Editing a minibinder against a DUF3168 domain-containing protein

The target was a DUF3168 domain-containing protein from Rhodobacterales.

Target sequence: MDKGPALALQVAVIAALRADLSISELVADRIYDEPPEGAKFPYVRLGAIEPFPQRTSSTDGVRLMFGIEAHSRPIAGRVEATRINEAVIALLGGRTQALSLEGHRMVSLEWMTQTTGRETDGKSYLGITAFQALIEPSGS

Starting minibinder: SRIARELDALEEQFKALLDRVMQHDIAGAEEELAAKERRLQELDAAYQAGAGRMSRAEQADLENKIDRNKFLYKLTKRELEKKLAAARQ

All structures and binding outcomes described here were predicted by computer, not measured.

The first round made the edit Ala86Arg in the starting design, the initial template, and was predicted to diminish binding. Near the end of the binder's third helix, alanine had rested against target Thr120. Arginine kept that contact, hydrogen-bonded to the threonine's backbone and reached target Asp121, while binder Asn64 lost touch with target Arg55. The added contacts did not explain the decline.

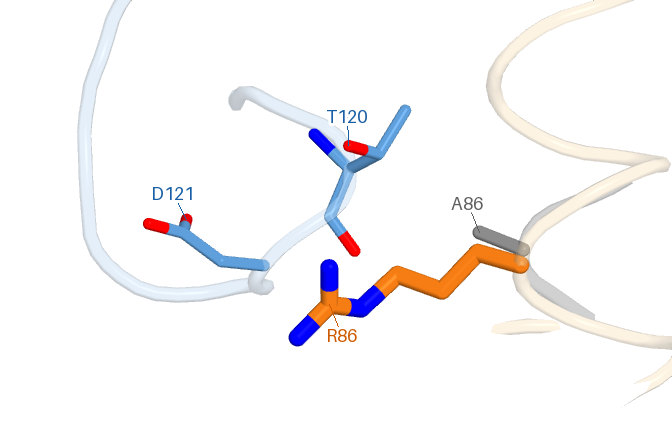
Ala86Arg beside target Thr120 and Asp121, with the old side chain gray, the new one orange and target residues blue. These views use one predicted model apiece and draw its polar contacts as dashes; a bond that most other predictions lack is treated as absent in the text.

Asp67Met, also in the third helix, was predicted to bind far worse. The aspartate had lain against target Phe52 and formed salt bridges with target Arg55 and Arg63. Methionine offered those arginines no countercharge, and the complex could not be modelled with confidence.

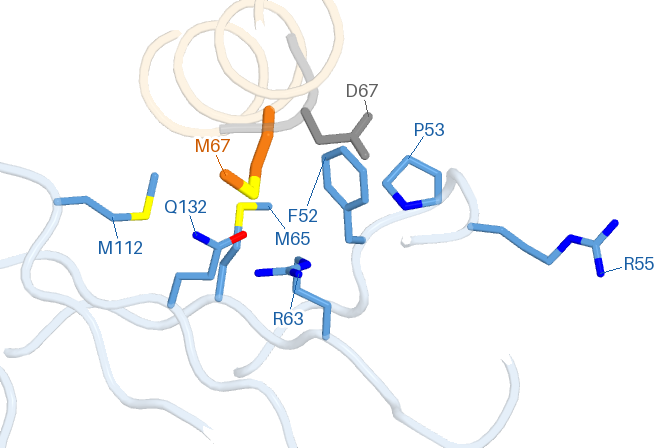
Asp67Met with target Phe52, Arg55, Arg63 and Met65.

Next came Asp67Glu, which also ranked far lower and gave no reliable pose. Glutamate preserved the charge but carried it one carbon farther out. Since both replacements were longer than aspartate, the site probably required a short reach, and charge alone was not enough.

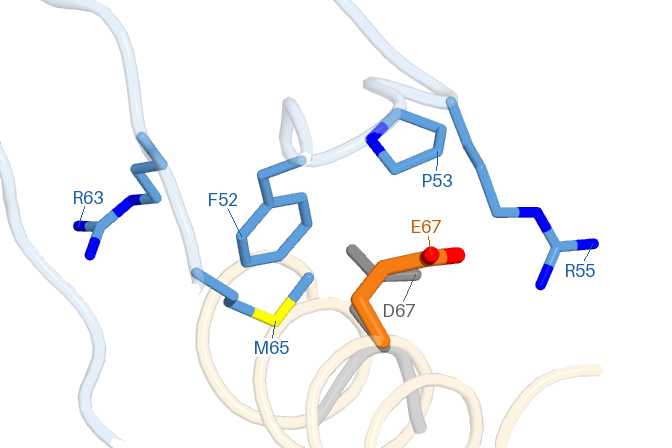
Asp67Glu with target Phe52, Arg55 and Arg63.

With Asp25Trp, in the loop after the binder's first helix, predicted affinity was lower. A bulky neutral ring could not reproduce the aspartate's salt bridge to target Arg118. The pose was uncertain, so lost charge and added bulk both remained possible causes.

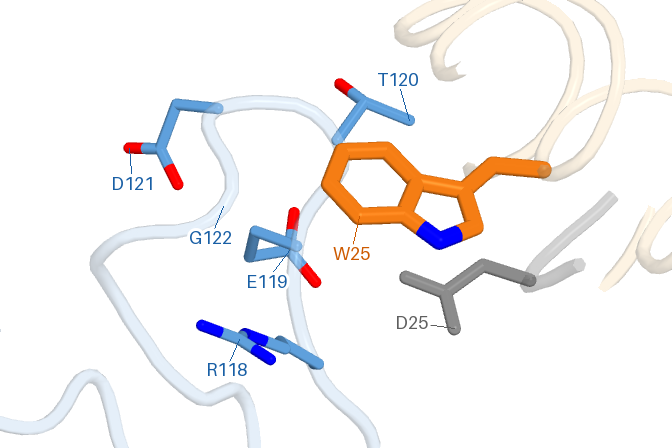
Asp25Trp near target Arg118, Glu119 and Thr120.

The fifth round paired Arg56Met with Ala86Ile, both in the third helix, and ranked lower. Arg56 had only grazed target Arg55, and methionine made no lasting contact. Isoleucine sat against target Thr120 as alanine had, and binder Asn64 again lost target Arg55. Neither edit could be blamed alone, although enlarging position 86 had twice brought no benefit.

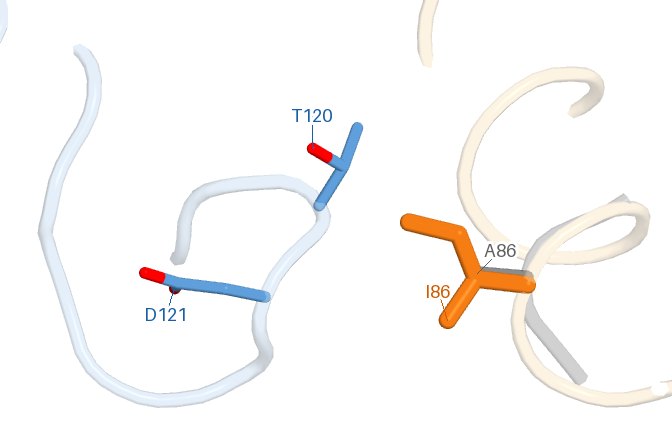
Ala86Ile beside target Thr120 and Asp121.

His24Asp and Asn64Val together were predicted to boost binding. Loop position 24 had no stable contact with the target before or after. In the third helix, Asn64 had touched target Arg55 and Arg63, whereas valine lay against Arg55 only, and binder Asp67 gave up its salt bridge to Arg63. Valine may have suited the hydrocarbon stem of the arginine, but this round could not separate the edits. Both were carried into the new template.

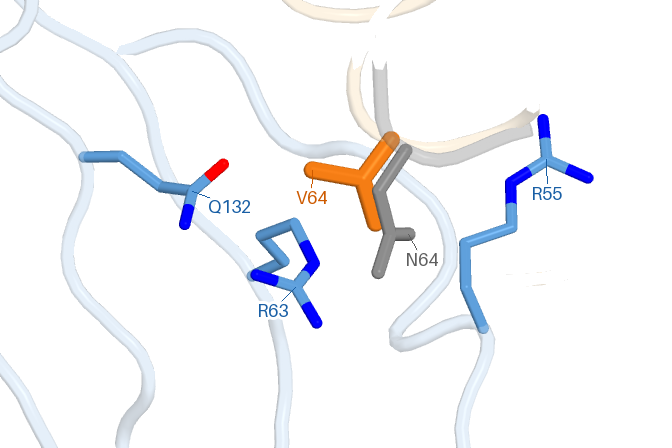
Asn64Val with target Arg55, Arg63 and Gln132.

Lys82Asn with Lys83Thr, late in the third helix, was predicted to diminish binding greatly. Asparagine settled against target Thr120, which Lys82 had only brushed. Threonine, however, scarcely reached target Arg118, whose backbone had accepted a hydrogen bond from Lys83. Losing that bond was a plausible cost, apparently not offset by a new salt bridge between binder Arg78 and target Glu69, though the two edits were not tested separately.

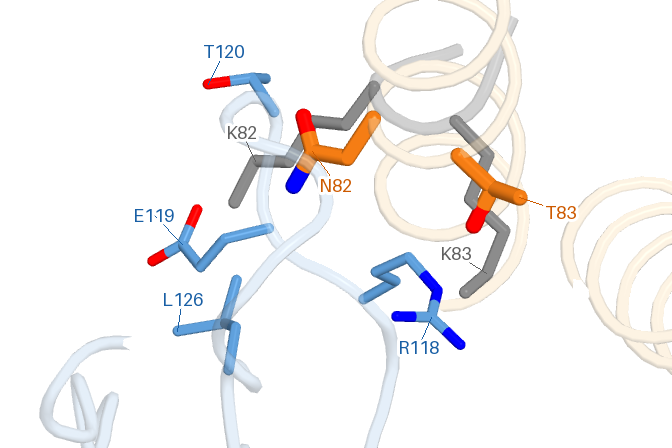
Lys82Asn and Lys83Thr near target Arg118, Glu119 and Thr120, with the old binder laid onto the new pose.

The eighth round combined Phe71Leu and Lys74Gln in the middle of the same helix, and predicted affinity was much lower. Phe71 had nestled among target Glu50, Phe52, Met65, Phe66 and Met112, a largely nonpolar patch suited to a broad aromatic ring. Lys74 had formed a salt bridge with target Glu50. The edits removed both ring and charge, and no dependable pose emerged to show which mattered more.

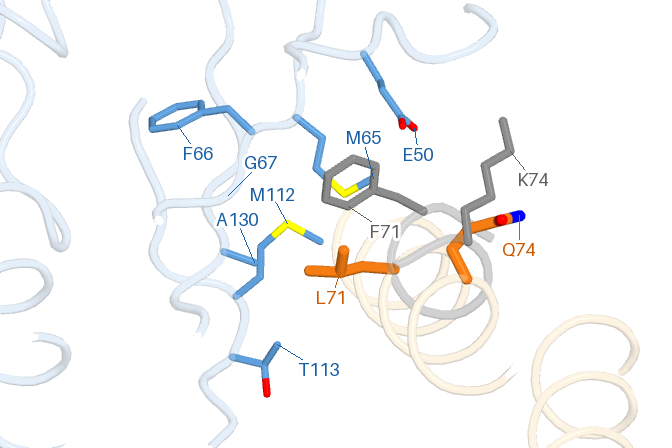
Phe71Leu and Lys74Gln with target Glu50, Met65, Phe66 and Met112.

Ala27Asp, in the binder's first loop, was predicted to be harmless but no help. Neither side chain made a lasting contact with the target, which probably explained why the added charge mattered so little. The template stayed as it was.

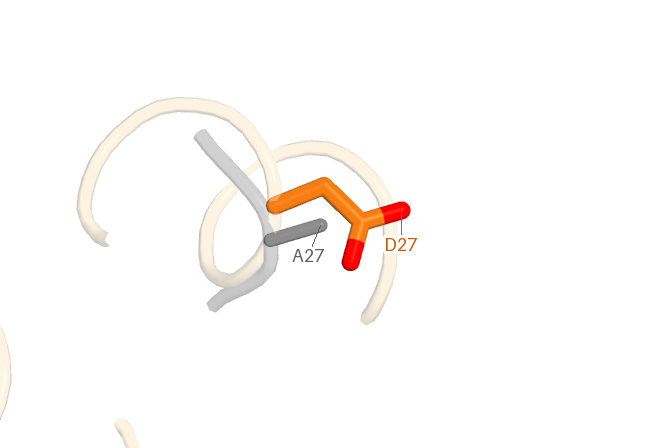
Ala27Asp, with no target residue close enough to be drawn.

Val64Asn restored the original residue while keeping Asp24, and the design ranked lower. Where valine had pressed against target Arg55, asparagine only skimmed Arg55 and Arg63. Binder Asp67 regained its salt bridge to target Arg63, without making up the difference. This reversal isolated Val64 as a contributor to the sixth round's gain, perhaps through closer packing.

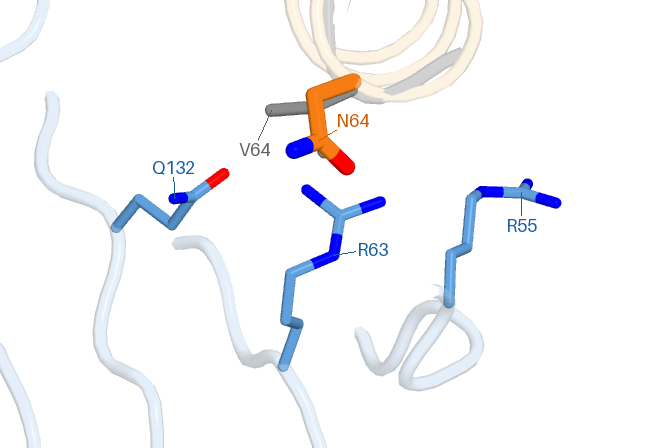
Val64Asn with target Arg55, Arg63 and Gln132.

Arg68Asn, in the third helix, was predicted to be very harmful. The arginine had stretched across target Met65 and Met112, forming a salt bridge with target Glu110 and a hydrogen bond with target Gln132. Short, neutral asparagine presumably could supply neither the long stem nor the charged tip, and its pose was left unresolved.

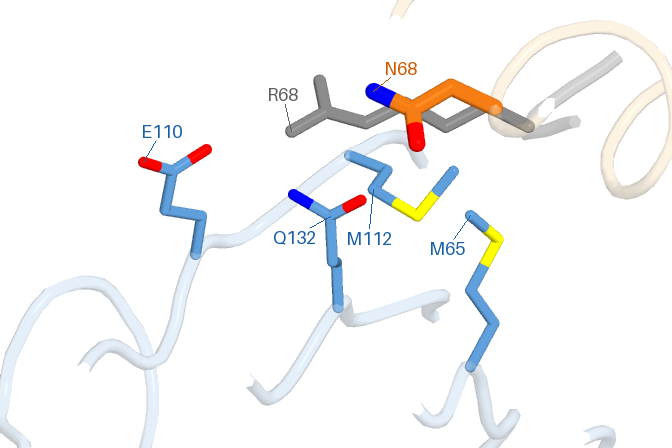
Arg68Asn with target Met65, Glu110, Met112 and Gln132.

The twelfth round joined Asp25Tyr to Arg68Met and was predicted to bind much worse. Tyrosine lost the salt bridge to target Arg118 and found no steady partner. Methionine retained target Met112 but none of the arginine's polar links. The binder shifted, bringing its Lys70 near the similarly charged target Arg55 and pulling its Phe71 off target Met112. Both positions had already been sensitive to single edits, so either could have contributed.

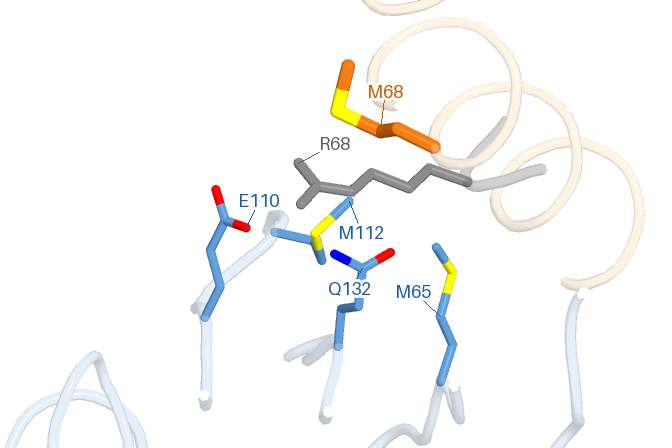
Arg68Met with target Met65, Glu110, Met112 and Gln132.

Val21Tyr in the first helix and Ala60Trp in the third, made together, ranked far lower. The small original residues had lain against target Arg118 and Arg55, respectively. Large rings may have crowded these contacts, but without a trustworthy pose that remained conjecture.

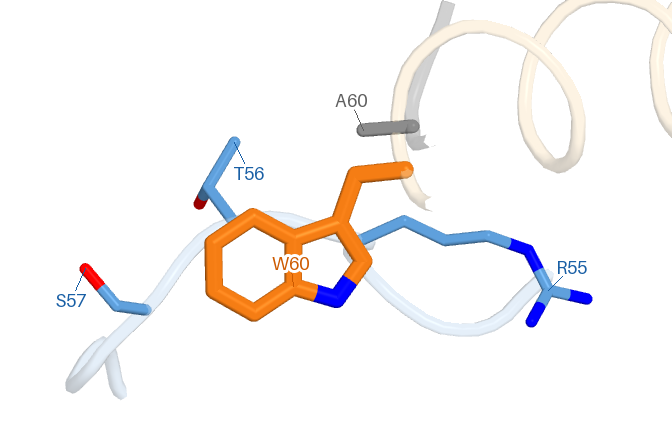
Ala60Trp beside target Arg55, Thr56 and Ser57.

Gln23Asn, at the end of the first helix, was predicted to boost binding greatly. Glutamine had made no stable contact, whereas asparagine, one carbon shorter, hydrogen-bonded to target Arg78 and to the backbone of target Thr116. The binder shifted, and its first helix engaged a target strand: binder Lys15 bonded to the backbone of Met112 and lay against Thr113, and binder Leu18 met Thr115. Binder Asp25 lost its salt bridge to target Arg118, and binder Val64 left target Arg55. The shorter amide seemed to anchor a new arrangement that outweighed those losses, and this design became the template.

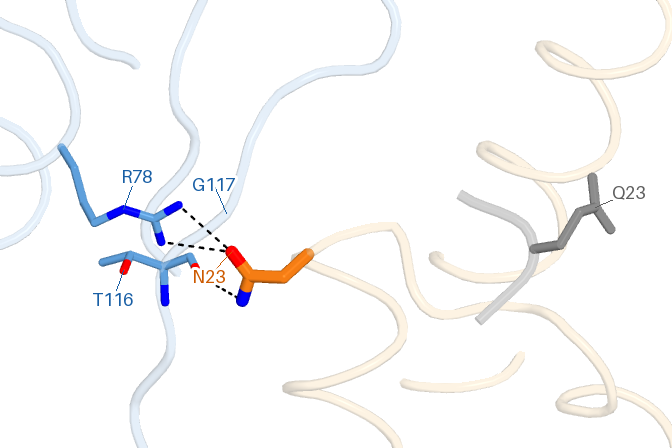
Gln23Asn with target Arg78, Thr116 and Gly117, with the old binder laid onto the new pose.

For Lys82Arg with Lys83Val, predicted affinity was lower. Arginine gained a salt bridge to target Glu119, but valine could not hydrogen-bond to the backbone of target Arg118 and merely grazed target Thr120. Both unfavorable pairs at these positions had removed that bond, which suggested a role for Lys83 without isolating it.

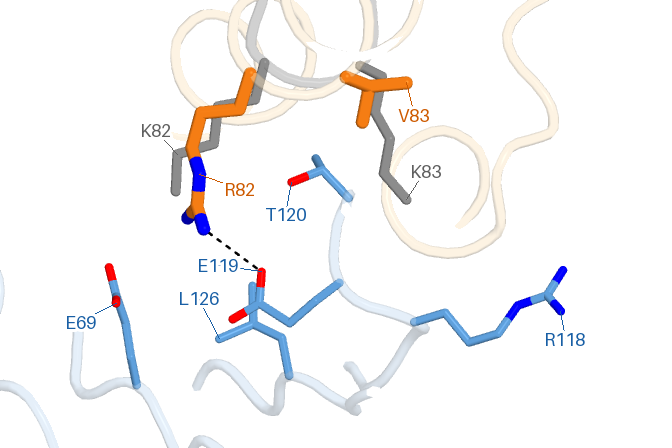
Lys82Arg and Lys83Val with target Arg118, Glu119 and Thr120.

Val64Glu left the ranking about level. In the shifted pose valine lay against target Arg63. Glutamate kept that contact and added a hydrogen bond to target Gln132, but its charge came close to target Glu110. Attraction and repulsion may have cancelled, and the template kept valine.

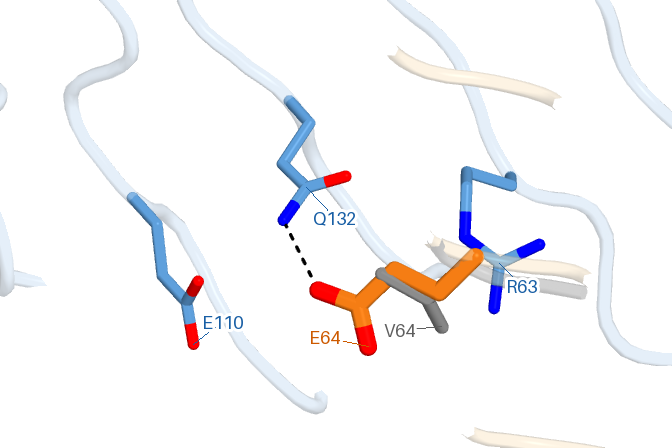
Val64Glu with target Arg63, Glu110 and Gln132.

Asp19Tyr and Met22Thr, both in the first helix, were together predicted to bind worse. Tyrosine lost the aspartate's hydrogen bond to target Thr115 and made only glancing contacts. Met22 had spread over target Thr115, Thr116, Gly117, Leu126 and Ile128. Threonine kept the backbone-to-backbone bond with target Arg118 and added a hydrogen bond to Thr115, but its side chain reached none of the others. The reduced packing was a likely cost, though either edit could have mattered.

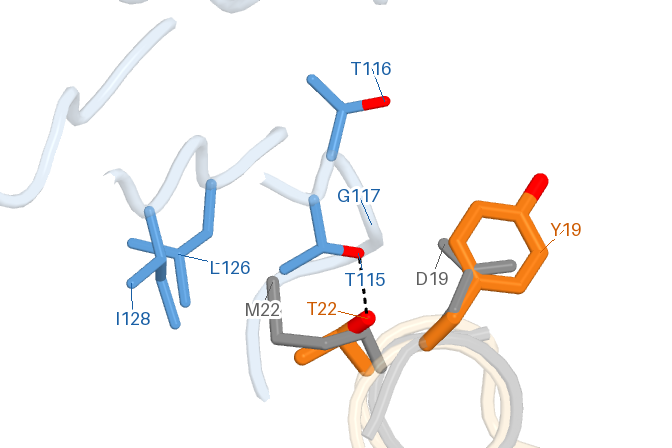
Met22Thr and Asp19Tyr with target Thr115, Thr116, Gly117, Leu126 and Ile128.

The best design overall was the template from the fourteenth round, carrying Gln23Asn, His24Asp and Asn64Val. It had a confidently modelled interface and was predicted to bind far better than the starting design.

Final sequence: SRIARELDALEEQFKALLDRVMNDDIAGAEEELAAKERRLQELDAAYQAGAGRMSRAEQADLEVKIDRNKFLYKLTKRELEKKLAAARQ

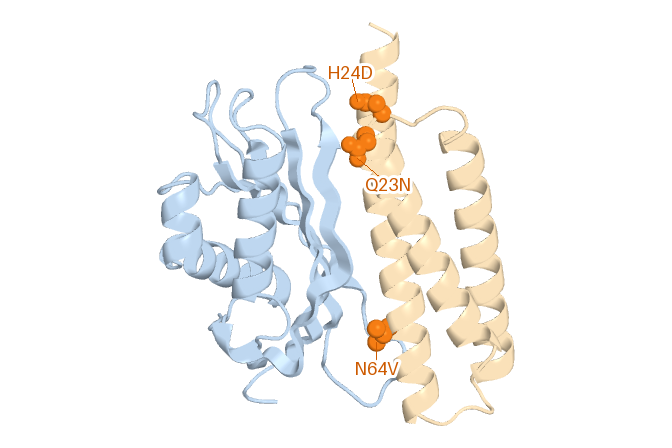
The final complex, with the target pale blue, the binder pale orange and side chains that differ from the start shown as orange spheres.

The predictions favored a binder that engaged this target with two helices. On the first, they favored the short amide of Asn23 against target Arg78 and the Thr116 backbone. On the third, they favored the short acid Asp67 by target Phe52 and Arg63, the long Arg68 across target Met112, and valine over asparagine at position 64, where glutamate did about as well as valine in the final pose.

On the weaker evidence of paired edits, they also favored an aromatic Phe71 on the target's nonpolar patch, a positive Lys74 by target Glu50, a long hydrogen-bond donor such as Lys83 at the target Arg118 backbone, and a flexible, nonpolar Met22 alongside the hydrogen-bonding Asp19. They disfavored lengthening position 67, shortening position 68, and adding bulk at 25, at 86, or at 21 and 60 together. An added salt bridge or hydrogen bond often brought no predicted gain, so each was best weighed against the contacts it displaced.